A leucine near the end of a helix lies in the middle of a largely hydrophobic patch on the delta subunit of a bacterial methyl-viologen-reducing hydrogenase. That patch is the site for the nanobody (VHH) followed here. Nothing has been tested at the bench: all structures and changes in binding are computed.

Target sequence: MARIVGFCCNYTAQVPVDVLEKEGVIGEGVIIRRLPCTGRLQVSELLDAFSDGAEAVFVAGCKMETCHNKTGSLRASKRVKYAKSLIEELGMDPQLVEMFFADRGSTADVVEAIKEMEKRTTKRSA

Starting nanobody: DVQLVESGGGVVQPGGSLRLSCVASGYSFRHNMAGWYRQAPGKEREKVAHIFSPYNIGYADSAKGRFTISRDESKNTVYLQMNSLRPEDTAAYYCRALDLSTLRLYWGQGTLVTVSS

Here is the predicted structure of the unmutated complex.
Amino acid sequence: MARIVGFCCNYTAQVPVDVLEKEGVIGEGVIIRRLPCTGRLQVSELLDAFSDGAEAVFVAGCKMETCHNKTGSLRASKRVKYAKSLIEELGMDPQLVEMFFADRGSTADVVEAIKEMEKRTTKRSA
Amino acid sequence: DVQLVESGGGVVQPGGSLRLSCVASGYSFRHNMAGWYRQAPGKEREKVAHIFSPYNIGYADSAKGRFTISRDESKNTVYLQMNSLRPEDTAAYYCRALDLSTLRLYWGQGTLVTVSS
Repeated sequence: MARIVGFCCNYTAQVPVDVLEKEGVIGEGVIIRRLPCTGRLQVSELLDAFSDGAEAVFVAGCKMETCHNKTGSLRASKRVKYAKSLIEELGMDPQLVEMFFADRGSTADVVEAIKEMEKRTTKRSA
Repeated sequence: DVQLVESGGGVVQPGGSLRLSCVASGYSFRHNMAGWYRQAPGKEREKVAHIFSPYNIGYADSAKGRFTISRDESKNTVYLQMNSLRPEDTAAYYCRALDLSTLRLYWGQGTLVTVSS
């Protein structure tokens, strides 16, 4: 069972993960943490998710054309890049942490991010 | 100051087993990330295993099925259980850790494993 943690900007859609799980749209063990702005998300928070048991982590920030905090998503993407390098130094696949950009209010964009991360965890059979 | 100290290395015959330990001071493995690396004579340092949580453990292909990484948070120790040892496992084994509060990476000083008849 994959354990996935997503850090989503408050301007992205609220994703009802429990309903989507029940309907078979996404798997079990998805946790979404919402933030006022992903630009305040620290690298240590991404890595803490792995330490707490996540197999994959993602960030969903606003697209430049739909977000008044354009630099926030850029800062978040740079921090995700740094997180990739750190987990790689410890021997983990850097693709298990990833940055996504979502349209304001788009449930589909966030669900697609979840599905992509589920795919990445299933590719890593023990 | 953070220190990682490996122990448990030694000389063993092919097919034998060793358990390596990495004890941390100035750092807690409870919520932090760790791994094992090795460097054989004349070769580049390579990953052996990592542990981020009980649900996030991984191994290099050369270690799968023979080696097990684990941690004991009460002793602030990460282990590498090595079974079915082969001569090609001969190397210096190093503990590596990431301190999540500082984002600094640390190496231990290493412990030597020799597999020979």

Numbering runs sequentially along each chain, without an antibody scheme. The central leucine is the target's Leu90, and the nanobody starts with Met33, Phe52, Arg96, Leu98 and Leu105 around it. Every substitution is made in the nanobody, on the running best.

What comes of changing asparagine 32 to glutamine, histidine 50 to proline and leucine 100 to valine, across the CDR loops? Predicted binding is far stronger, and this variant becomes the running best. Pro50 gives up histidine's hydrogen bond to the target's Gly91 backbone but lays its nonpolar ring against Leu90, Gly91 and Met92. Val100 adds contact with target Ser44, while Gln32 still only grazes Ser51. Framework Tyr37 shifts its hydrogen bonding to the target's Leu90 backbone. A snugger fit around Leu90 may explain the gain, though no substitution is isolated.

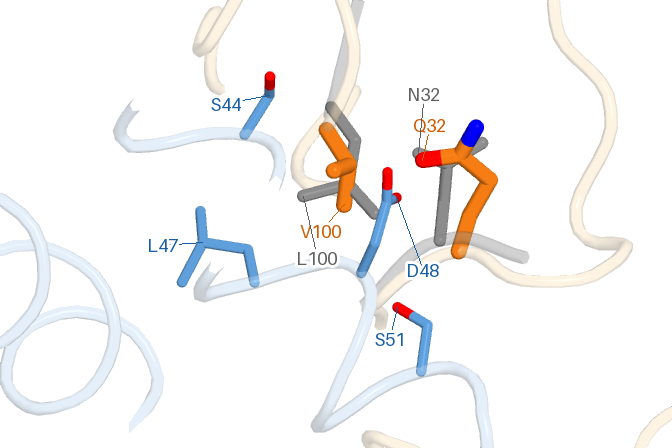
Leucine 100 to valine and asparagine 32 to glutamine, with old side chains gray, new ones orange, and target Ser44, Leu47, Asp48 and Ser51 blue. Dashes in these pictures mark polar contacts in a single prediction; a bond that most other predictions lack is treated as absent in the text.

How does proline 50 to histidine fare alongside leucine 105 to phenylalanine in CDR3? The variant ranks far worse. His50 only brushes target Leu90 and Gly91, and the binder's Tyr37 loses hold of Leu90. Phe105 adds contact with target Leu86, but the pair is dropped.

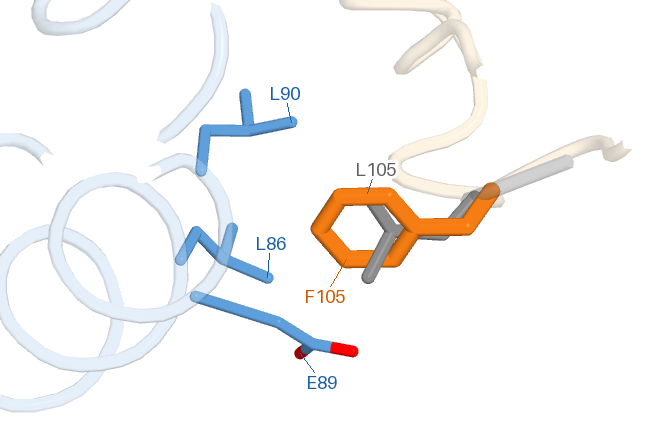
Leucine 105 to phenylalanine, with target Leu86, Glu89 and Leu90.

What happens in CDR1 with histidine 31 to isoleucine and methionine 33 to leucine? Predicted affinity rises, and both are carried forward. Ile31 makes no lasting contact, forfeiting a backbone hydrogen bond to target Ser51. Leu33 keeps methionine's contacts with target Leu47, Phe50 and Leu90 and adds Ser51. Neighboring Gln32 now hydrogen-bonds to target Asp48 and Ser51, suggesting that the loop sits more favorably.

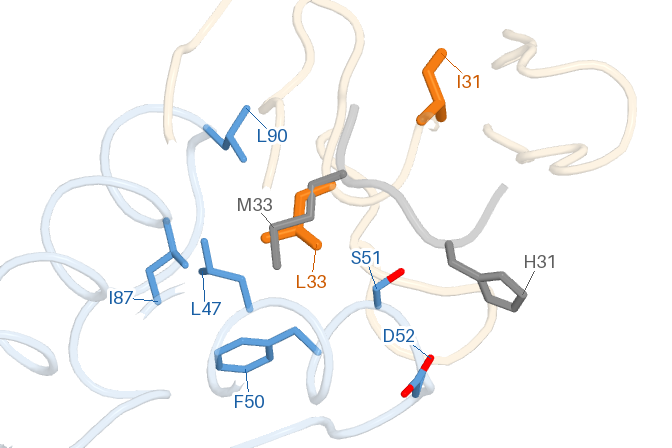
Methionine 33 to leucine and histidine 31 to isoleucine, near target Leu47, Phe50, Ser51 and Leu90.

Now consider leucine 33 to glutamine, phenylalanine 52 to tyrosine and isoleucine 57 to tryptophan: where do they lead? The variant is predicted to bind far worse, and its placement is too uncertain to read contacts from. In the running best, Leu33 and Phe52 both cover target Phe50 and Leu90, so polar groups there may be costly to bury.

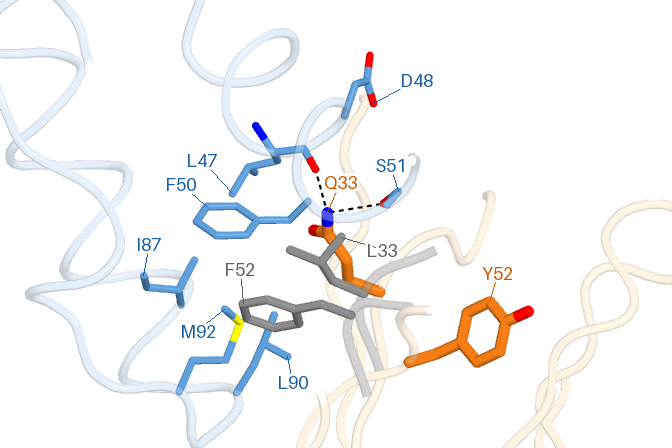
Leucine 33 to glutamine and phenylalanine 52 to tyrosine, among target Leu47, Phe50, Ile87, Leu90 and Met92.

What about arginine 30 to lysine with tyrosine 55 to arginine? Predicted binding is about the same, so the running best stands. Neither side chain at 30 engages the target. Arg55 trades tyrosine's contact with target Met1 for a glancing one with Glu55, suggesting that this rim position is tolerant.

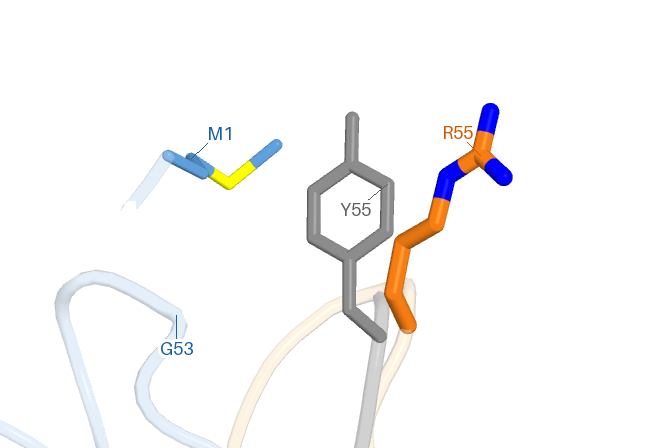
Tyrosine 55 to arginine, beside target Met1 and Gly53.

How does the binder respond to arginine 30 to glutamine, phenylalanine 52 to arginine and arginine 96 to leucine? Predicted affinity falls steeply. Phe52 nestles among target Phe50, Ile87, Leu90 and Met92, whereas the charged Arg52 only skims Phe50 and Ser51. The binder's Leu96 still touches target Leu90 but cannot form arginine's salt bridge with Glu89. Either loss could matter, while position 30 stays out of contact.

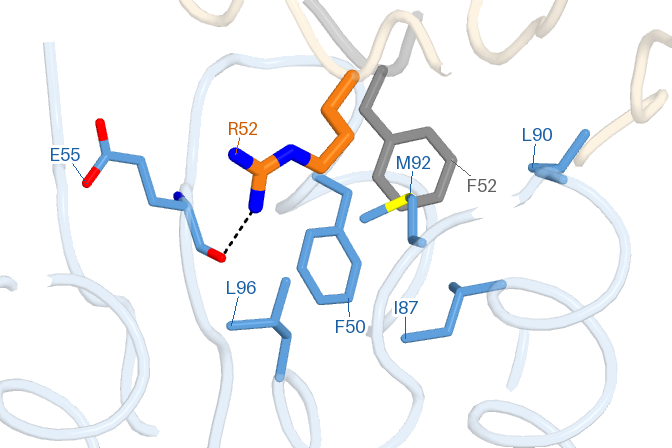
Phenylalanine 52 to arginine, with target Phe50, Ile87, Leu90 and Met92.

What follows from leucine 33 to serine together with leucine 105 to phenylalanine? This variant ranks far worse. Ser33 hydrogen-bonds to target Ser51 but abandons Leu47, Phe50 and Leu90, and the binder's Gln32 loses its hydrogen bonds. A small polar group seems a poor replacement for hydrophobic cover, although Phe105, again reaching target Leu86, may share the blame.

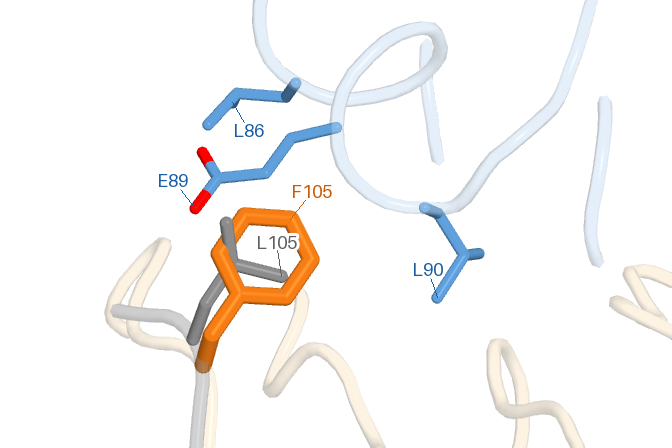
Leucine 105 to phenylalanine, next to target Leu86, Glu89 and Leu90.

Within CDR3, what is the effect of leucine 98 to tryptophan and leucine 103 to phenylalanine? Predicted binding is much weaker, with no reliable arrangement of the complex. In the running best, Leu98 rests on target Leu47, Leu86 and Leu90, and Leu103 on Val43, Tyr82 and Leu86. The rings may be too bulky to lie along these helices.

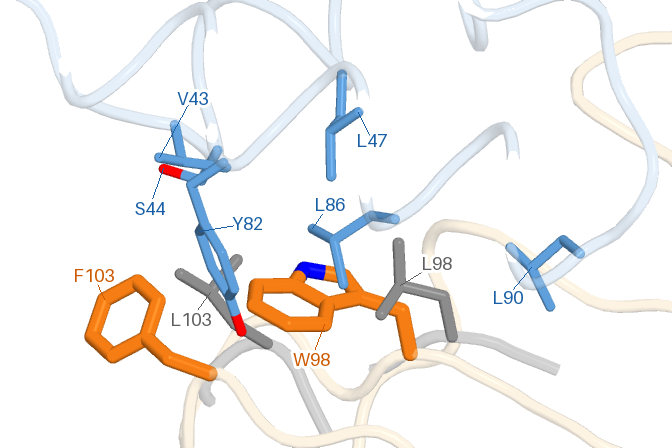
Leucine 98 to tryptophan and leucine 103 to phenylalanine, over target Val43, Leu47, Tyr82, Leu86 and Leu90.

How do proline 50 to histidine and leucine 105 to phenylalanine perform with the revised CDR1? The variant is predicted to bind far worse. His50 makes only faint contact with target Leu90 through Met92, and the binder's Tyr37 again lets go of Leu90. The repeat counts against the pair without separating its members.

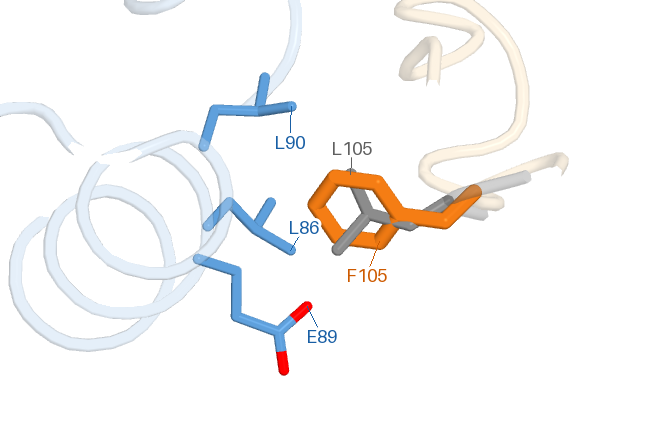
Leucine 105 to phenylalanine, shown with target Leu86, Glu89 and Leu90.

And what of arginine 96 to tyrosine with leucine 98 to threonine? Predicted affinity falls sharply, and the docking is too doubtful to interpret. Tyrosine lacks the charge to pair with target Glu89, and threonine offers less nonpolar surface to Leu86 and Leu90, so either could be responsible.

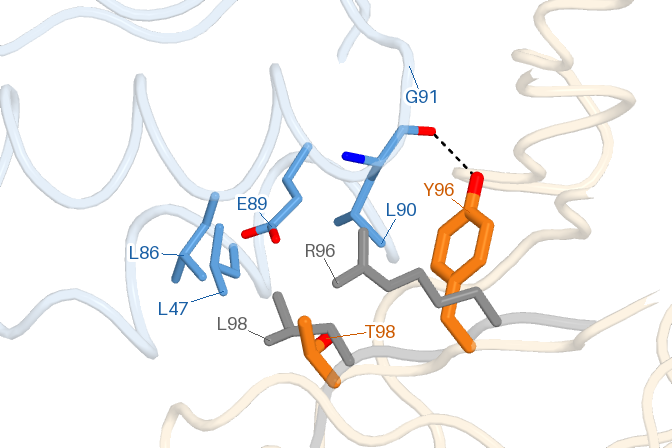
Arginine 96 to tyrosine and leucine 98 to threonine, near target Leu47, Leu86, Glu89 and Leu90.

In CDR2, how do phenylalanine 52 to tryptophan and isoleucine 57 to aspartate turn out? The variant ranks far worse. Trp52 leaves phenylalanine's hydrophobic pocket and merely grazes target Gly53, perhaps because it is too large. Asp57 loses isoleucine's backbone hydrogen bond to target Arg124.

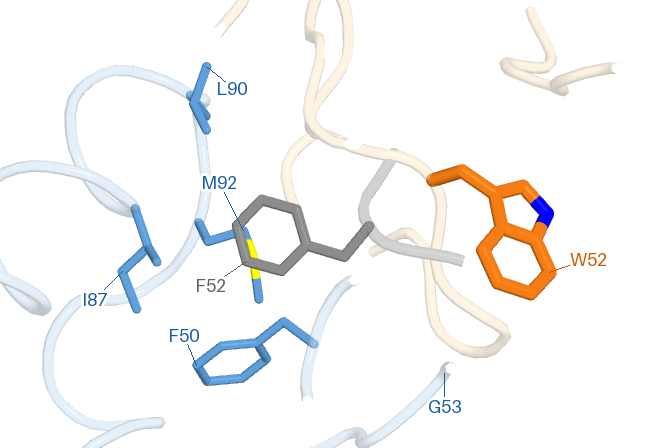
Phenylalanine 52 to tryptophan, with target Phe50, Gly53, Ile87, Leu90 and Met92.

What if phenylalanine 52 to tryptophan is paired with tyrosine 55 to arginine? Predicted binding is far weaker. Trp52 touches target Met92 and Arg124 but misses Phe50, Ile87 and Leu90, while Arg55 keeps contact with Met1. Since Arg55 appeared earlier in a neutral variant, tryptophan is the likelier cause.

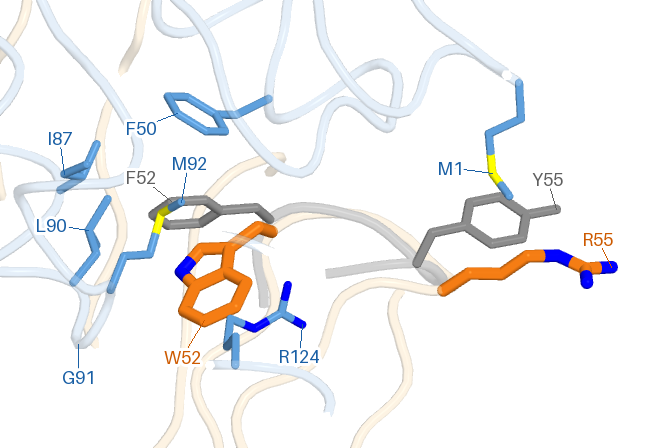
Phenylalanine 52 to tryptophan and tyrosine 55 to arginine, among target Met1, Phe50, Leu90, Met92 and Arg124.

Where do asparagine 56 to serine and leucine 103 to arginine leave the design? It ranks about level, and neither is kept. Ser56 loses asparagine's hydrogen bonds to the target's Ala54 backbone and Arg124, which therefore look dispensable. Arg103 preserves contact with target Val43, Tyr82 and Leu86, presumably through its long aliphatic stem.

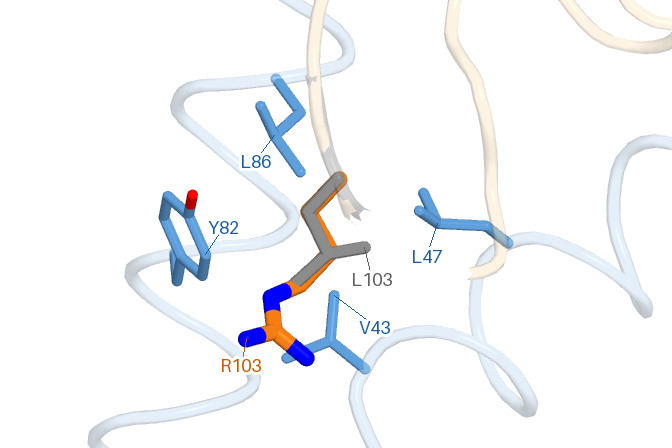
Leucine 103 to arginine, beside target Val43, Leu47, Tyr82 and Leu86.

What results from phenylalanine 52 to valine and asparagine 56 to leucine? The variant is predicted to bind worse. Val52 keeps target Phe50 and Met92 but falls short of Ile87 and Leu90. Leu56 exchanges hydrogen bonds for nonpolar contact with target Phe50, Met92 and Leu96, apparently too little to offset a half-filled pocket.

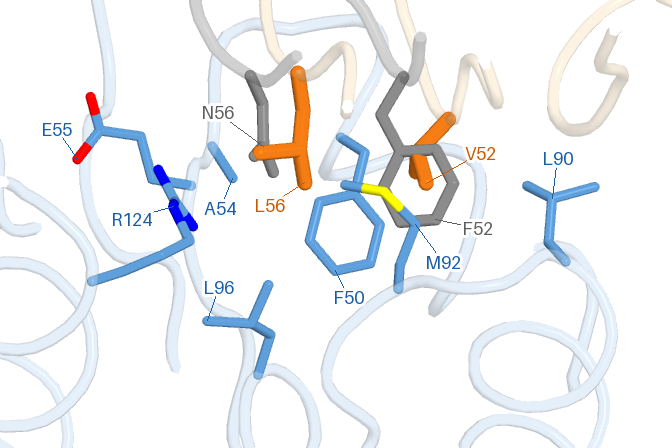
Asparagine 56 to leucine and phenylalanine 52 to valine, with target Phe50, Leu90, Met92 and Leu96.

How does arginine 30 to leucine combine with leucine 98 to glycine? Predicted affinity falls a long way. Position 30 remains disengaged, while Gly98, lacking a side chain, gives up target Leu47, Leu86 and Leu90. That gap, perhaps with a floppier loop, probably explains the result.

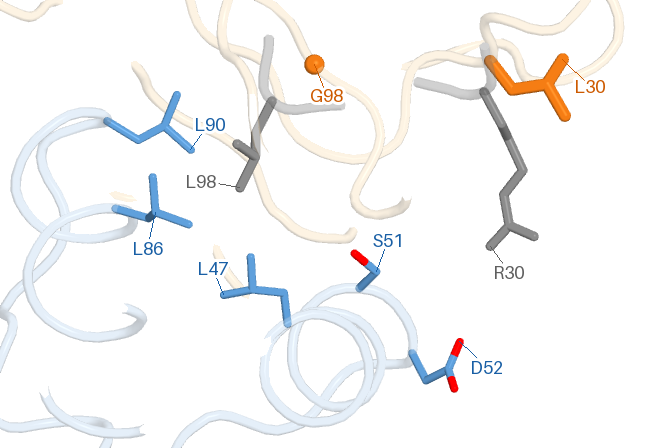
Leucine 98 to glycine and arginine 30 to leucine, near target Leu47, Ser51, Leu86 and Leu90.

What do tyrosine 55 to phenylalanine and asparagine 56 to leucine bring? Predicted binding is stronger, and both join the running best. Phe55 rests against target Met1 as tyrosine did. Leu56 replaces asparagine's hydrogen bonds with contact across target Phe50, Glu55, Met92 and Leu96, this time with the binder's Phe52 intact. Wider hydrophobic cover is a plausible reason, though Phe55 may contribute.

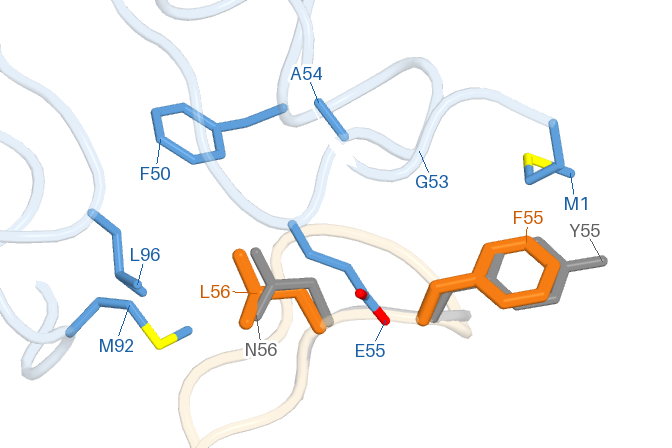
Asparagine 56 to leucine and tyrosine 55 to phenylalanine, with target Met1, Phe50, Glu55, Met92 and Leu96.

This last variant is the best overall, carrying Ile31, Gln32, Leu33, Pro50, Phe55, Leu56 and Val100. It is predicted to bind far better than the starting nanobody, with a confidently modelled interface.

Final nanobody: DVQLVESGGGVVQPGGSLRLSCVASGYSFRIQLAGWYRQAPGKEREKVAPIFSPFLIGYADSAKGRFTISRDESKNTVYLQMNSLRPEDTAAYYCRALDVSTLRLYWGQGTLVTVSS

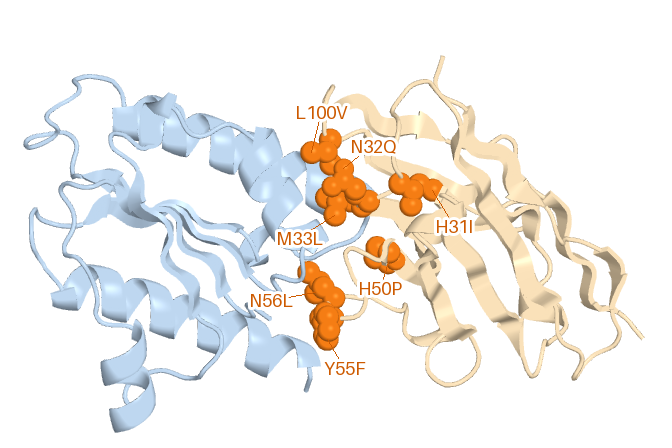
The final complex, with the target pale blue, the binder pale orange and side chains that differ from the start as orange spheres.

The predictions favor close-fitting nonpolar cover over the target's Leu47, Phe50, Leu86, Ile87, Leu90 and Met92. On the binder, that means phenylalanine at 52, leucines at 33, 56, 98 and 105, and compact proline at 50 and valine at 100. Polar partners belong around the edge: Arg96 for target Glu89, Gln32 for Asp48 and Ser51, and Tyr37 and Lys47 for the backbone of Leu90 and Gly91. Binder positions 30, 55 and 103 appear more forgiving. Because the substitutions come in groups, the cautions are inferences: avoid polar side chains at 33, a larger, smaller or more polar residue at 52, shrinking or enlarging 98, removing the charge at 96, and combining His50 with Phe105.